Designing a minibinder against a TNase-like domain

A histidine sits on a strand of our target, offering a neighbor both hydrogen bonds and a flat ring to lean against. Around it lie small hydrophobic side chains, with charged residues farther out. The target is a TNase-like domain-containing protein from Pseudomonadota, and the binder has 66 residues.

Here is the target: MRKILATLLLFLASWCQAEIIHGVVIAVVDGDTITVLDAAHVQHRIRLAGIDAPEKRQAYGQRSKQSLSELVFNHAVEVHTYKRDRYGREIGKVLHNGQDVNLEQIRRGMAWFYRQYERELTKEDRMLYDASEASARLDRVGLWRDELPAPPWEFRHLKQ

And here is the starting binder: QPPAWETAVIASVIDFLERILGDPALGDETLPNMPFGDDDSDLPERREYARRTLASLREQRRRRRQ

Predicted structure:
Amino acid sequence: MRKILATLLLFLASWCQAEIIHGVVIAVVDGDTITVLDAAHVQHRIRLAGIDAPEKRQAYGQRSKQSLSELVFNHAVEVHTYKRDRYGREIGKVLHNGQDVNLEQIRRGMAWFYRQYERELTKEDRMLYDASEASARLDRVGLWRDELPAPPWEFRHLKQ
Amino acid sequence: QPPAWETAVIASVIDFLERILGDPALGDETLPNMPFGDDDSDLPERREYARRTLASLREQRRRRRQ
């Protein structure tokens, strides 16, 4: 009887799909993917929700990765997650000192607003990300310095 | 500002990295994946990046005590 209660508590913990992760960023994989190490020393692979960064072989791919590294590498962050993708990455919004890092990648012209997956965002964040991308395009910052930048989701379909 | 969680996670990760770096037998499989790129460059450099992260976290902790 006592072991049944312990098993039930473990199952309840595993049912929480929306959670907050607190950890240190110990790796930056690319411009929209990081590894966060929490206080229980569990590694979390985080994909930044609602954005799509240039691929590594795409123009601005390395600049986008470097930008994200400057923002979060070796820092404590708060991650607001709500699901995992098919590759085991947690989809979330990354906060550093209360600032939205996903949004900052857009503001810097280092990632696109990923409209196909806007459901990963609140209504308020969708509006903010859309407006911030439009401003980055107008000001020609980062990847928007190119006249005809290819979105990463189109680049992935090209034979290069 | 959630300073309590931040202080706790920084302290916990410092303790973790100090243990691993002090015992080379615990190194590779207990270190998280600490790559810079997509290739296999992470294994030779994981300990060096752990040292850099530890130094950074110690400095951050020191500054917060000011």

Every structure and outcome we will see is computed rather than measured, so each statement about affinity is a prediction.

At the start, the binder's first helix runs past that histidine, His41, and covers the target's Val24, Leu37 and Ala76. A binder loop passes the target's Ile26, and the third helix meets the target's Asn74. Each mutant is made from the running best and compared with it.

1. We begin with N33S in the binder's loop, where the backbone of Asn33 hydrogen-bonds to the target's Gln43. Predicted affinity after N33S stands level with that of the running best, so we keep the starting design. Serine only grazes Gln43, but the binder's Pro35 gains a backbone hydrogen bond to the target's Val28 and a contact with Phe73, while the binder's Phe36 reaches the target's Lys65. The loop may simply be trading one foothold for others.

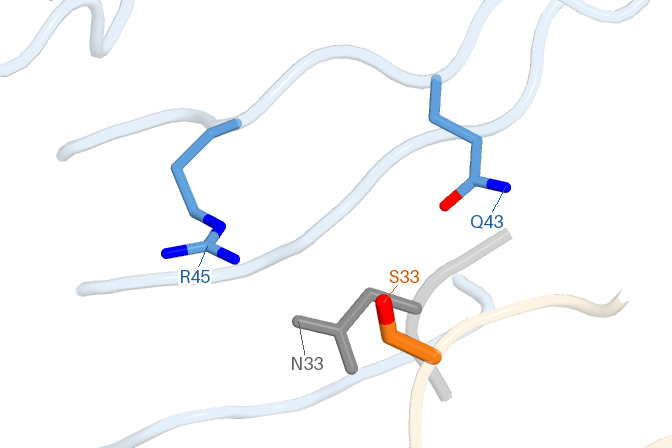
N33S near the target's Gln43 and Arg45, with the old side chain gray, the new one orange and target residues blue. Only one of the repeated predictions is pictured each time, with dashes for its possible hydrogen bonds; the text counts only contacts that most of the models share.

2. F36A removes a loop ring that rests against the target's Phe73. Against the running best, the F36A variant ties on predicted affinity, and Phe36 stays. Alanine makes no lasting contact, which suggests that this aromatic pairing contributes little in the starting design.

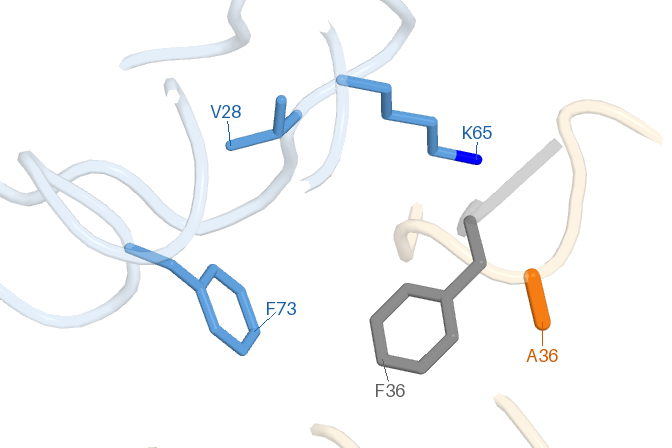
F36A with the target's Val28, Lys65 and Phe73.

3. S12T adds a methyl group in the first helix, where Ser12 hydrogen-bonds to the target's His41 and the backbone of Ala39. With S12T introduced, the binder's computed affinity for the target falls, and we keep serine. Threonine touches both residues without those hydrogen bonds, and the binder's Phe36 picks up the target's Lys65. A side chain that branches so close to the backbone may fit awkwardly here.

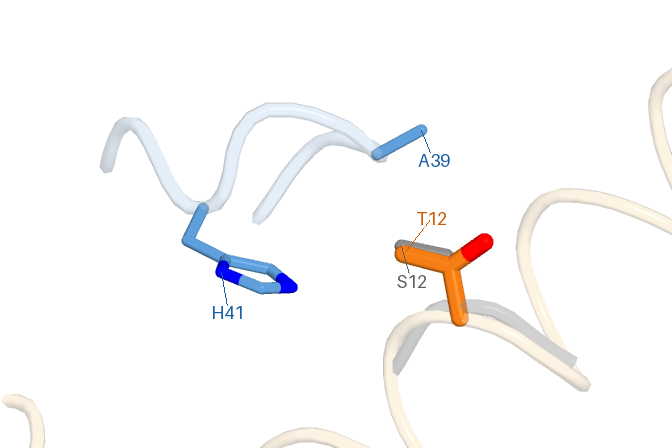
S12T beside the target's Ala39 and His41.

4. Back in the loop, M34P replaces a methionine lying against the target's Ile26. Modelled affinity after M34P is about that of the running best, which we retain. Proline has no persistent contact with the target, so at this stage the methionine's single touch on Ile26 seems dispensable.

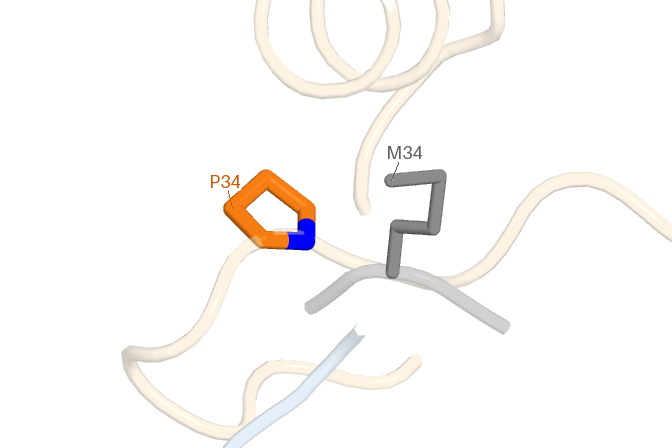
M34P, with the old binder laid onto the new pose and no target residue near enough to draw.

5. Y49N shrinks a tyrosine in the third helix that only brushes the target's Phe73. Against the running best, this variant wins on predicted affinity, and we carry it forward. Asn49 itself makes no stable contact, but salt bridges appear from the binder's Asp38, Asp39 and Asp40 to the target's Lys65, Arg45 and Lys56, respectively. The binder's Met34 now reaches the target's Leu37 and Gln43 as well as Ile26. Removing the bulky ring plausibly lets the loop settle where its acids meet positive charges.

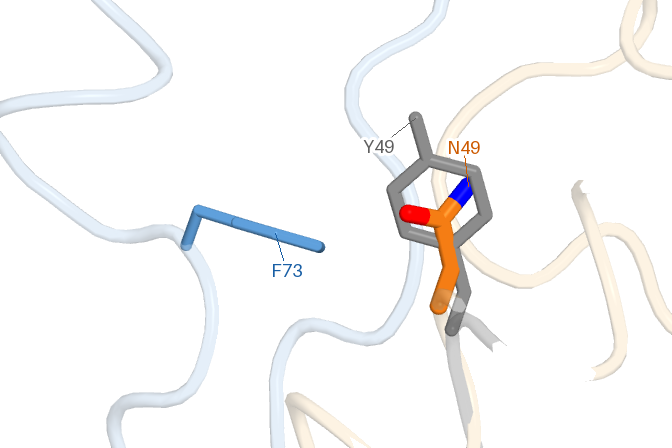
Y49N near the target's Phe73.

6. V13A trims a first-helix valine that sits against the target's Val24 and Leu37. With V13A introduced, predicted affinity drops, so valine remains. Alanine reaches only Val24. The binder's Val9 shifts from the target's Asp38 and Ala39 toward His22 and Val24, and the binder's Met34 loses the target's Ile26. Valine's methyl groups probably fill a hydrophobic space that keeps the helix in position.

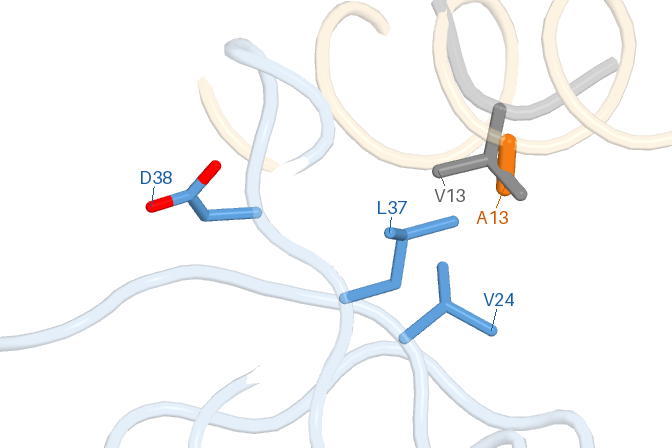
V13A with the target's Val24, Leu37 and Asp38.

7. M34S puts a short polar group in place of the methionine spanning the target's Ile26, Leu37 and Gln43. Computed affinity after M34S stands below that of the running best, and we discard it. Serine finds no regular partner. The binder's Asn33 loses its hydrogen bond to the target's Gln43, and the binder's Phe36 and Gly37 let go of Ile26. New contacts through the binder's Pro32 and Pro35 apparently cannot make up for a hydrophobic anchor.

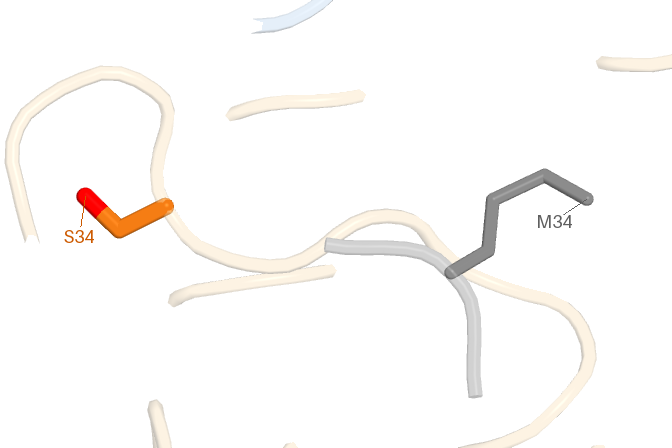
M34S, with the old binder superimposed on the new pose and no target residue close enough to show.

8. We return to M34P, now with Asn49 present and the methionine touching the target's Ile26, Leu37 and Gln43. Against the running best, the variant loses on predicted affinity, and methionine stays. Proline stays clear of the target, and the loop loses the same neighboring contacts as with serine, although the binder's Pro32 gains the target's Ile26. This replacement was neutral earlier, so Met34 seems to matter once the loop seats it more fully.

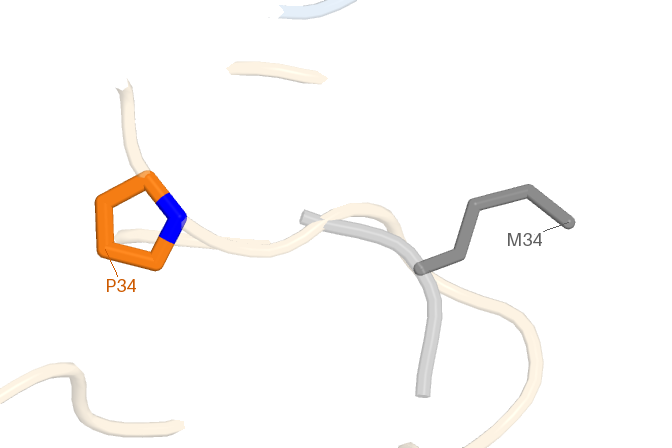
M34P, with the old binder overlaid on the new pose and no target residue within drawing range.

9. R19L exchanges a first-helix arginine that skims the target's His41 for leucine. With R19L introduced, modelled affinity holds steady, and the running best is unchanged. Leucine does not engage the target, probably because this position lies at the very rim of the interface.

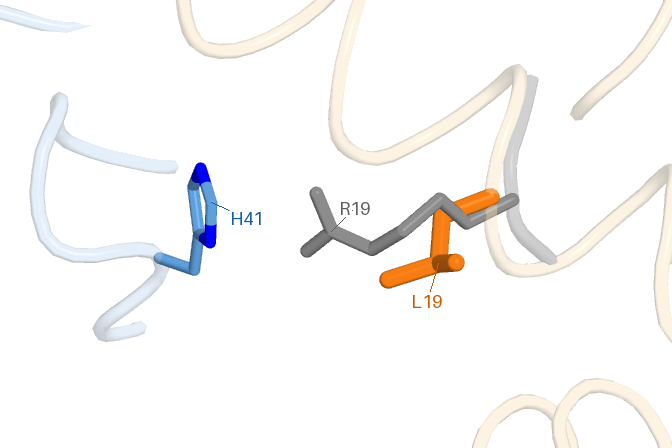
R19L near the target's His41.

10. G37S gives a side chain to a loop glycine whose backbone hydrogen-bonds to the backbone of the target's Ile26 and Val28. Predicted affinity after G37S comes in below that of the running best, so we keep glycine. Those bonds survive, and the binder's Phe36 adds one to Ile26. However, the binder's Asp38 turns from the target's Lys65 toward Val28 and Ser69, and the binder's Asp39 loses the target's Arg45. Glycine's flexibility may be what lets the loop hold the strand and form these salt bridges together.

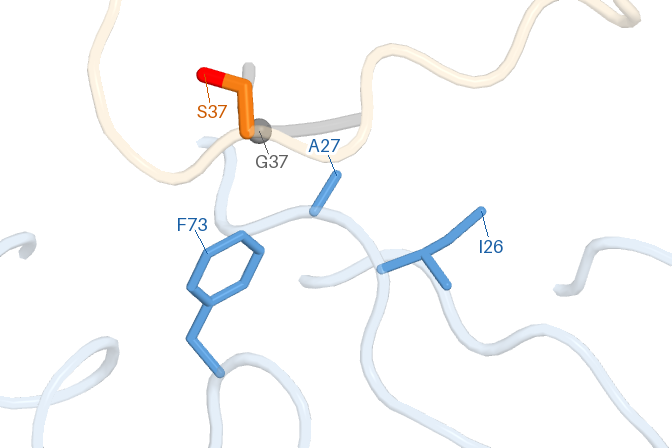
G37S with the target's Ile26, Ala27 and Phe73.

11. W5F reduces the ring near the start of the first helix, where Trp5 covers the target's His22, Ala76, Val77 and Glu78. Against the running best, W5F ties on computed affinity and is not adopted. Phenylalanine keeps all of these but Ala76, so the smaller aromatic appears to cover enough of the patch.

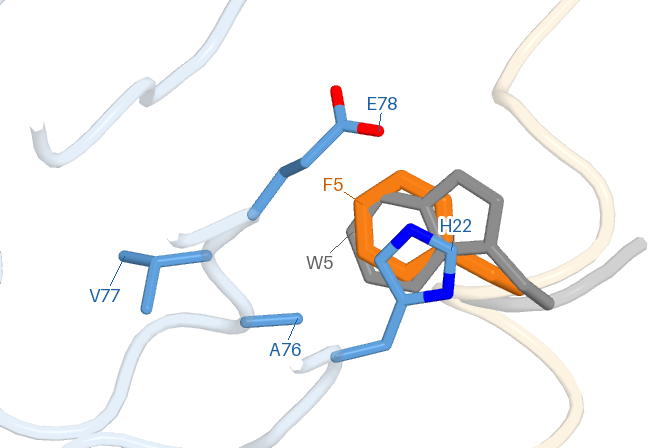
W5F against the target's His22, Ala76, Val77 and Glu78.

12. S12N revisits the binder's serine that hydrogen-bonds to the target's Ala39 and His41. With S12N introduced, expected affinity is essentially unchanged, and serine stays. Asparagine merely touches Ala39. Since it gives up the hydrogen bonds at no evident cost, their loss alone is unlikely to explain the threonine result, and shape becomes the better guess.

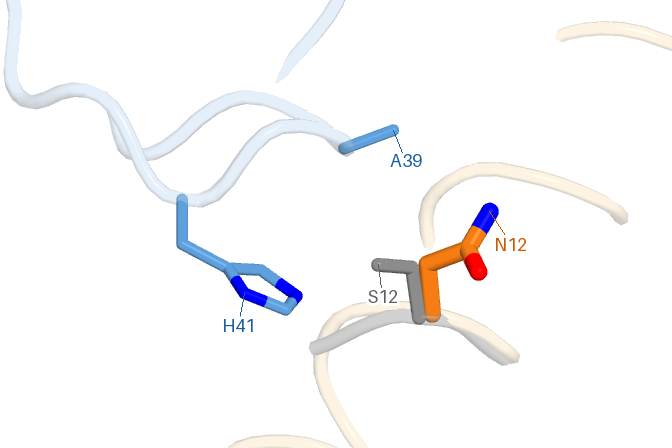
S12N beside the target's Ala39 and His41.

13. S56A removes the hydroxyl from a third-helix serine that leans on the target's Asn74. Predicted affinity after S56A matches that of the running best, which we keep. Alanine preserves the contact, so a small side chain seems sufficient, polar or not.

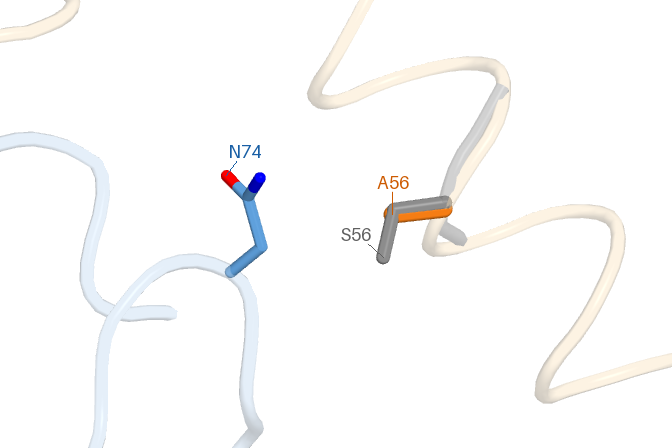
S56A next to the target's Asn74.

14. One helical turn earlier, T53V swaps a hydroxyl for a methyl group, where Thr53 touches and hydrogen-bonds to the target's Asn74. Against the running best, this variant loses on modelled affinity and is set aside. Valine contacts the target's Phe73 instead, and the binder's Asp40 loses its salt bridge to the target's Lys56. Threonine and valine have nearly the same shape, which points to the hydroxyl as the useful feature.

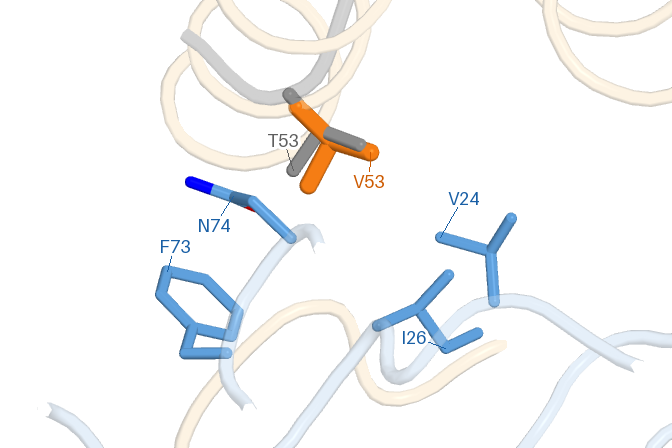
T53V with the target's Val24, Ile26, Phe73 and Asn74.

15. R19V places a branched hydrophobic residue where the binder's arginine glances off the target's His41. With R19V introduced, predicted affinity holds level, and arginine remains. Like leucine, valine makes no sustained contact, so neither length nor charge appears important here.

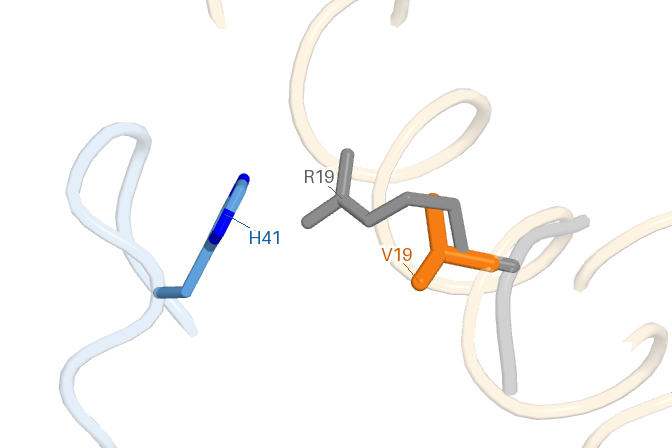
R19V near the target's His41.

16. L57I rearranges a third-helix side chain that nestles against the target's Val24. Computed affinity after L57I stands below that of the running best, and leucine stays. Isoleucine makes only faint contact with the target's Val24 and Asn74. The atoms are the same, but branching nearer the backbone probably leaves less bulk where Val24 can meet it.

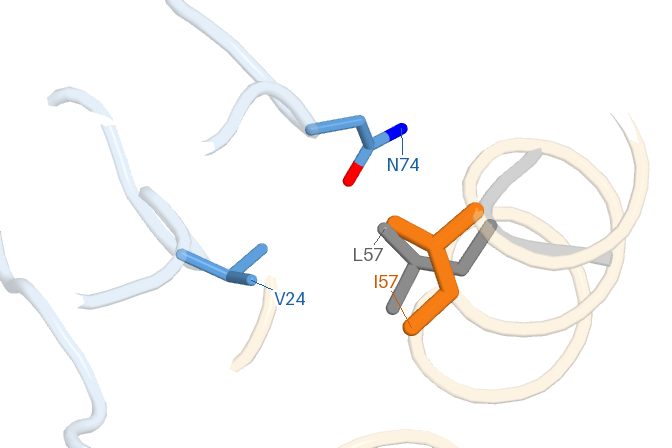
L57I with the target's Val24 and Asn74.

17. T30I changes a threonine in the binder's second helix that has no consistent contact with the target. Against the running best, the T30I variant wins on predicted affinity and takes its place. Isoleucine has no such contact either, so the interface does not explain the gain. Better packing within the binder is conceivable, but that is speculation.

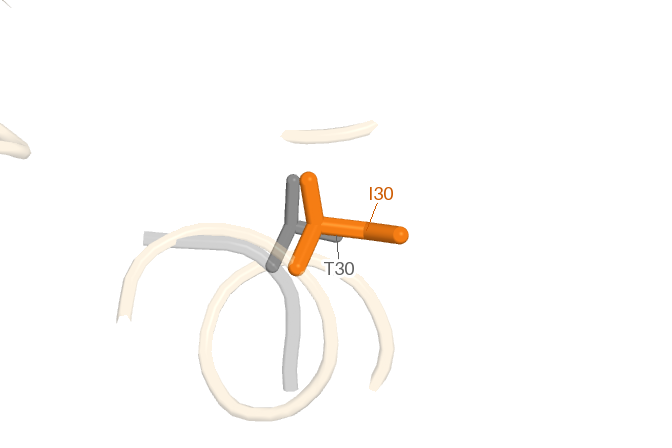
T30I, with no target residue near enough to draw.

18. N33D puts a negative charge on the loop residue whose backbone hydrogen-bonds to the target's Gln43. With N33D introduced, modelled affinity stays about the same, and we keep asparagine. Aspartate retains the bond, as we might expect of an interaction made by the main chain.

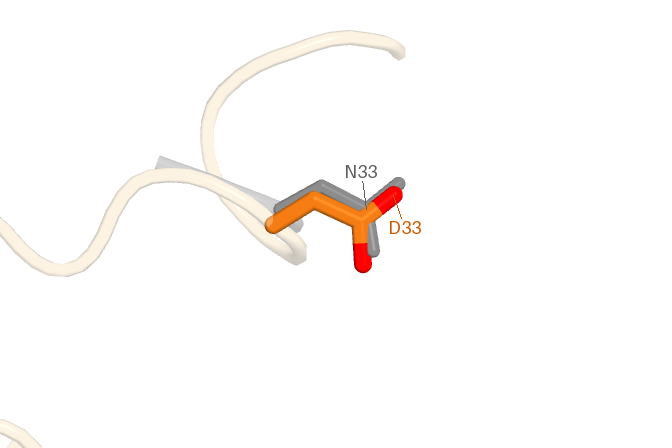
N33D, with no target residue close enough to show.

The best design overall is therefore T30I/Y49N. Its predicted affinity is far better than that of the starting binder, and its interface is modelled with confidence, although neither new side chain makes a lasting contact with the target.

Here is its sequence: QPPAWETAVIASVIDFLERILGDPALGDEILPNMPFGDDDSDLPERRENARRTLASLREQRRRRRQ

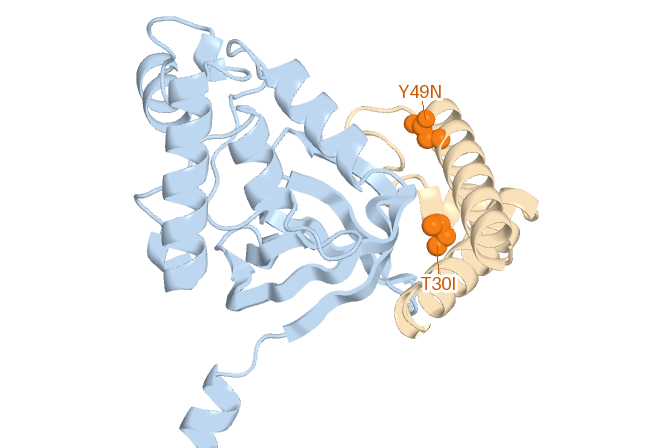
The whole final complex, with the target pale blue, the binder pale orange and the side chains changed from the start as orange spheres.

So what does this target want? The predictions favor well-fitted hydrophobic side chains over its Val24, Ile26 and Leu37, supplied by the binder's Val13, Met34 and Leu57. They favor a hydroxyl at binder position 53 for the target's Asn74, and glycine at 37, where the loop pairs with the target's strand. Beside that glycine, the binder's Asp38 and Asp39 offer negative charges to the target's Lys65 and Arg45. Asparagine is preferred to tyrosine at binder position 49, and isoleucine to threonine at 30, apparently for indirect reasons.

There is more freedom at other binder positions. Either aromatic tested serves at 5, serine or asparagine at 12, and serine or alanine at 56, while 19 and 33 tolerate each replacement tried. The predictions argue against shrinking Val13 or a well-seated Met34, adding a side chain at 37, removing the hydroxyl at 53, or branching close to the backbone at 12 and 57.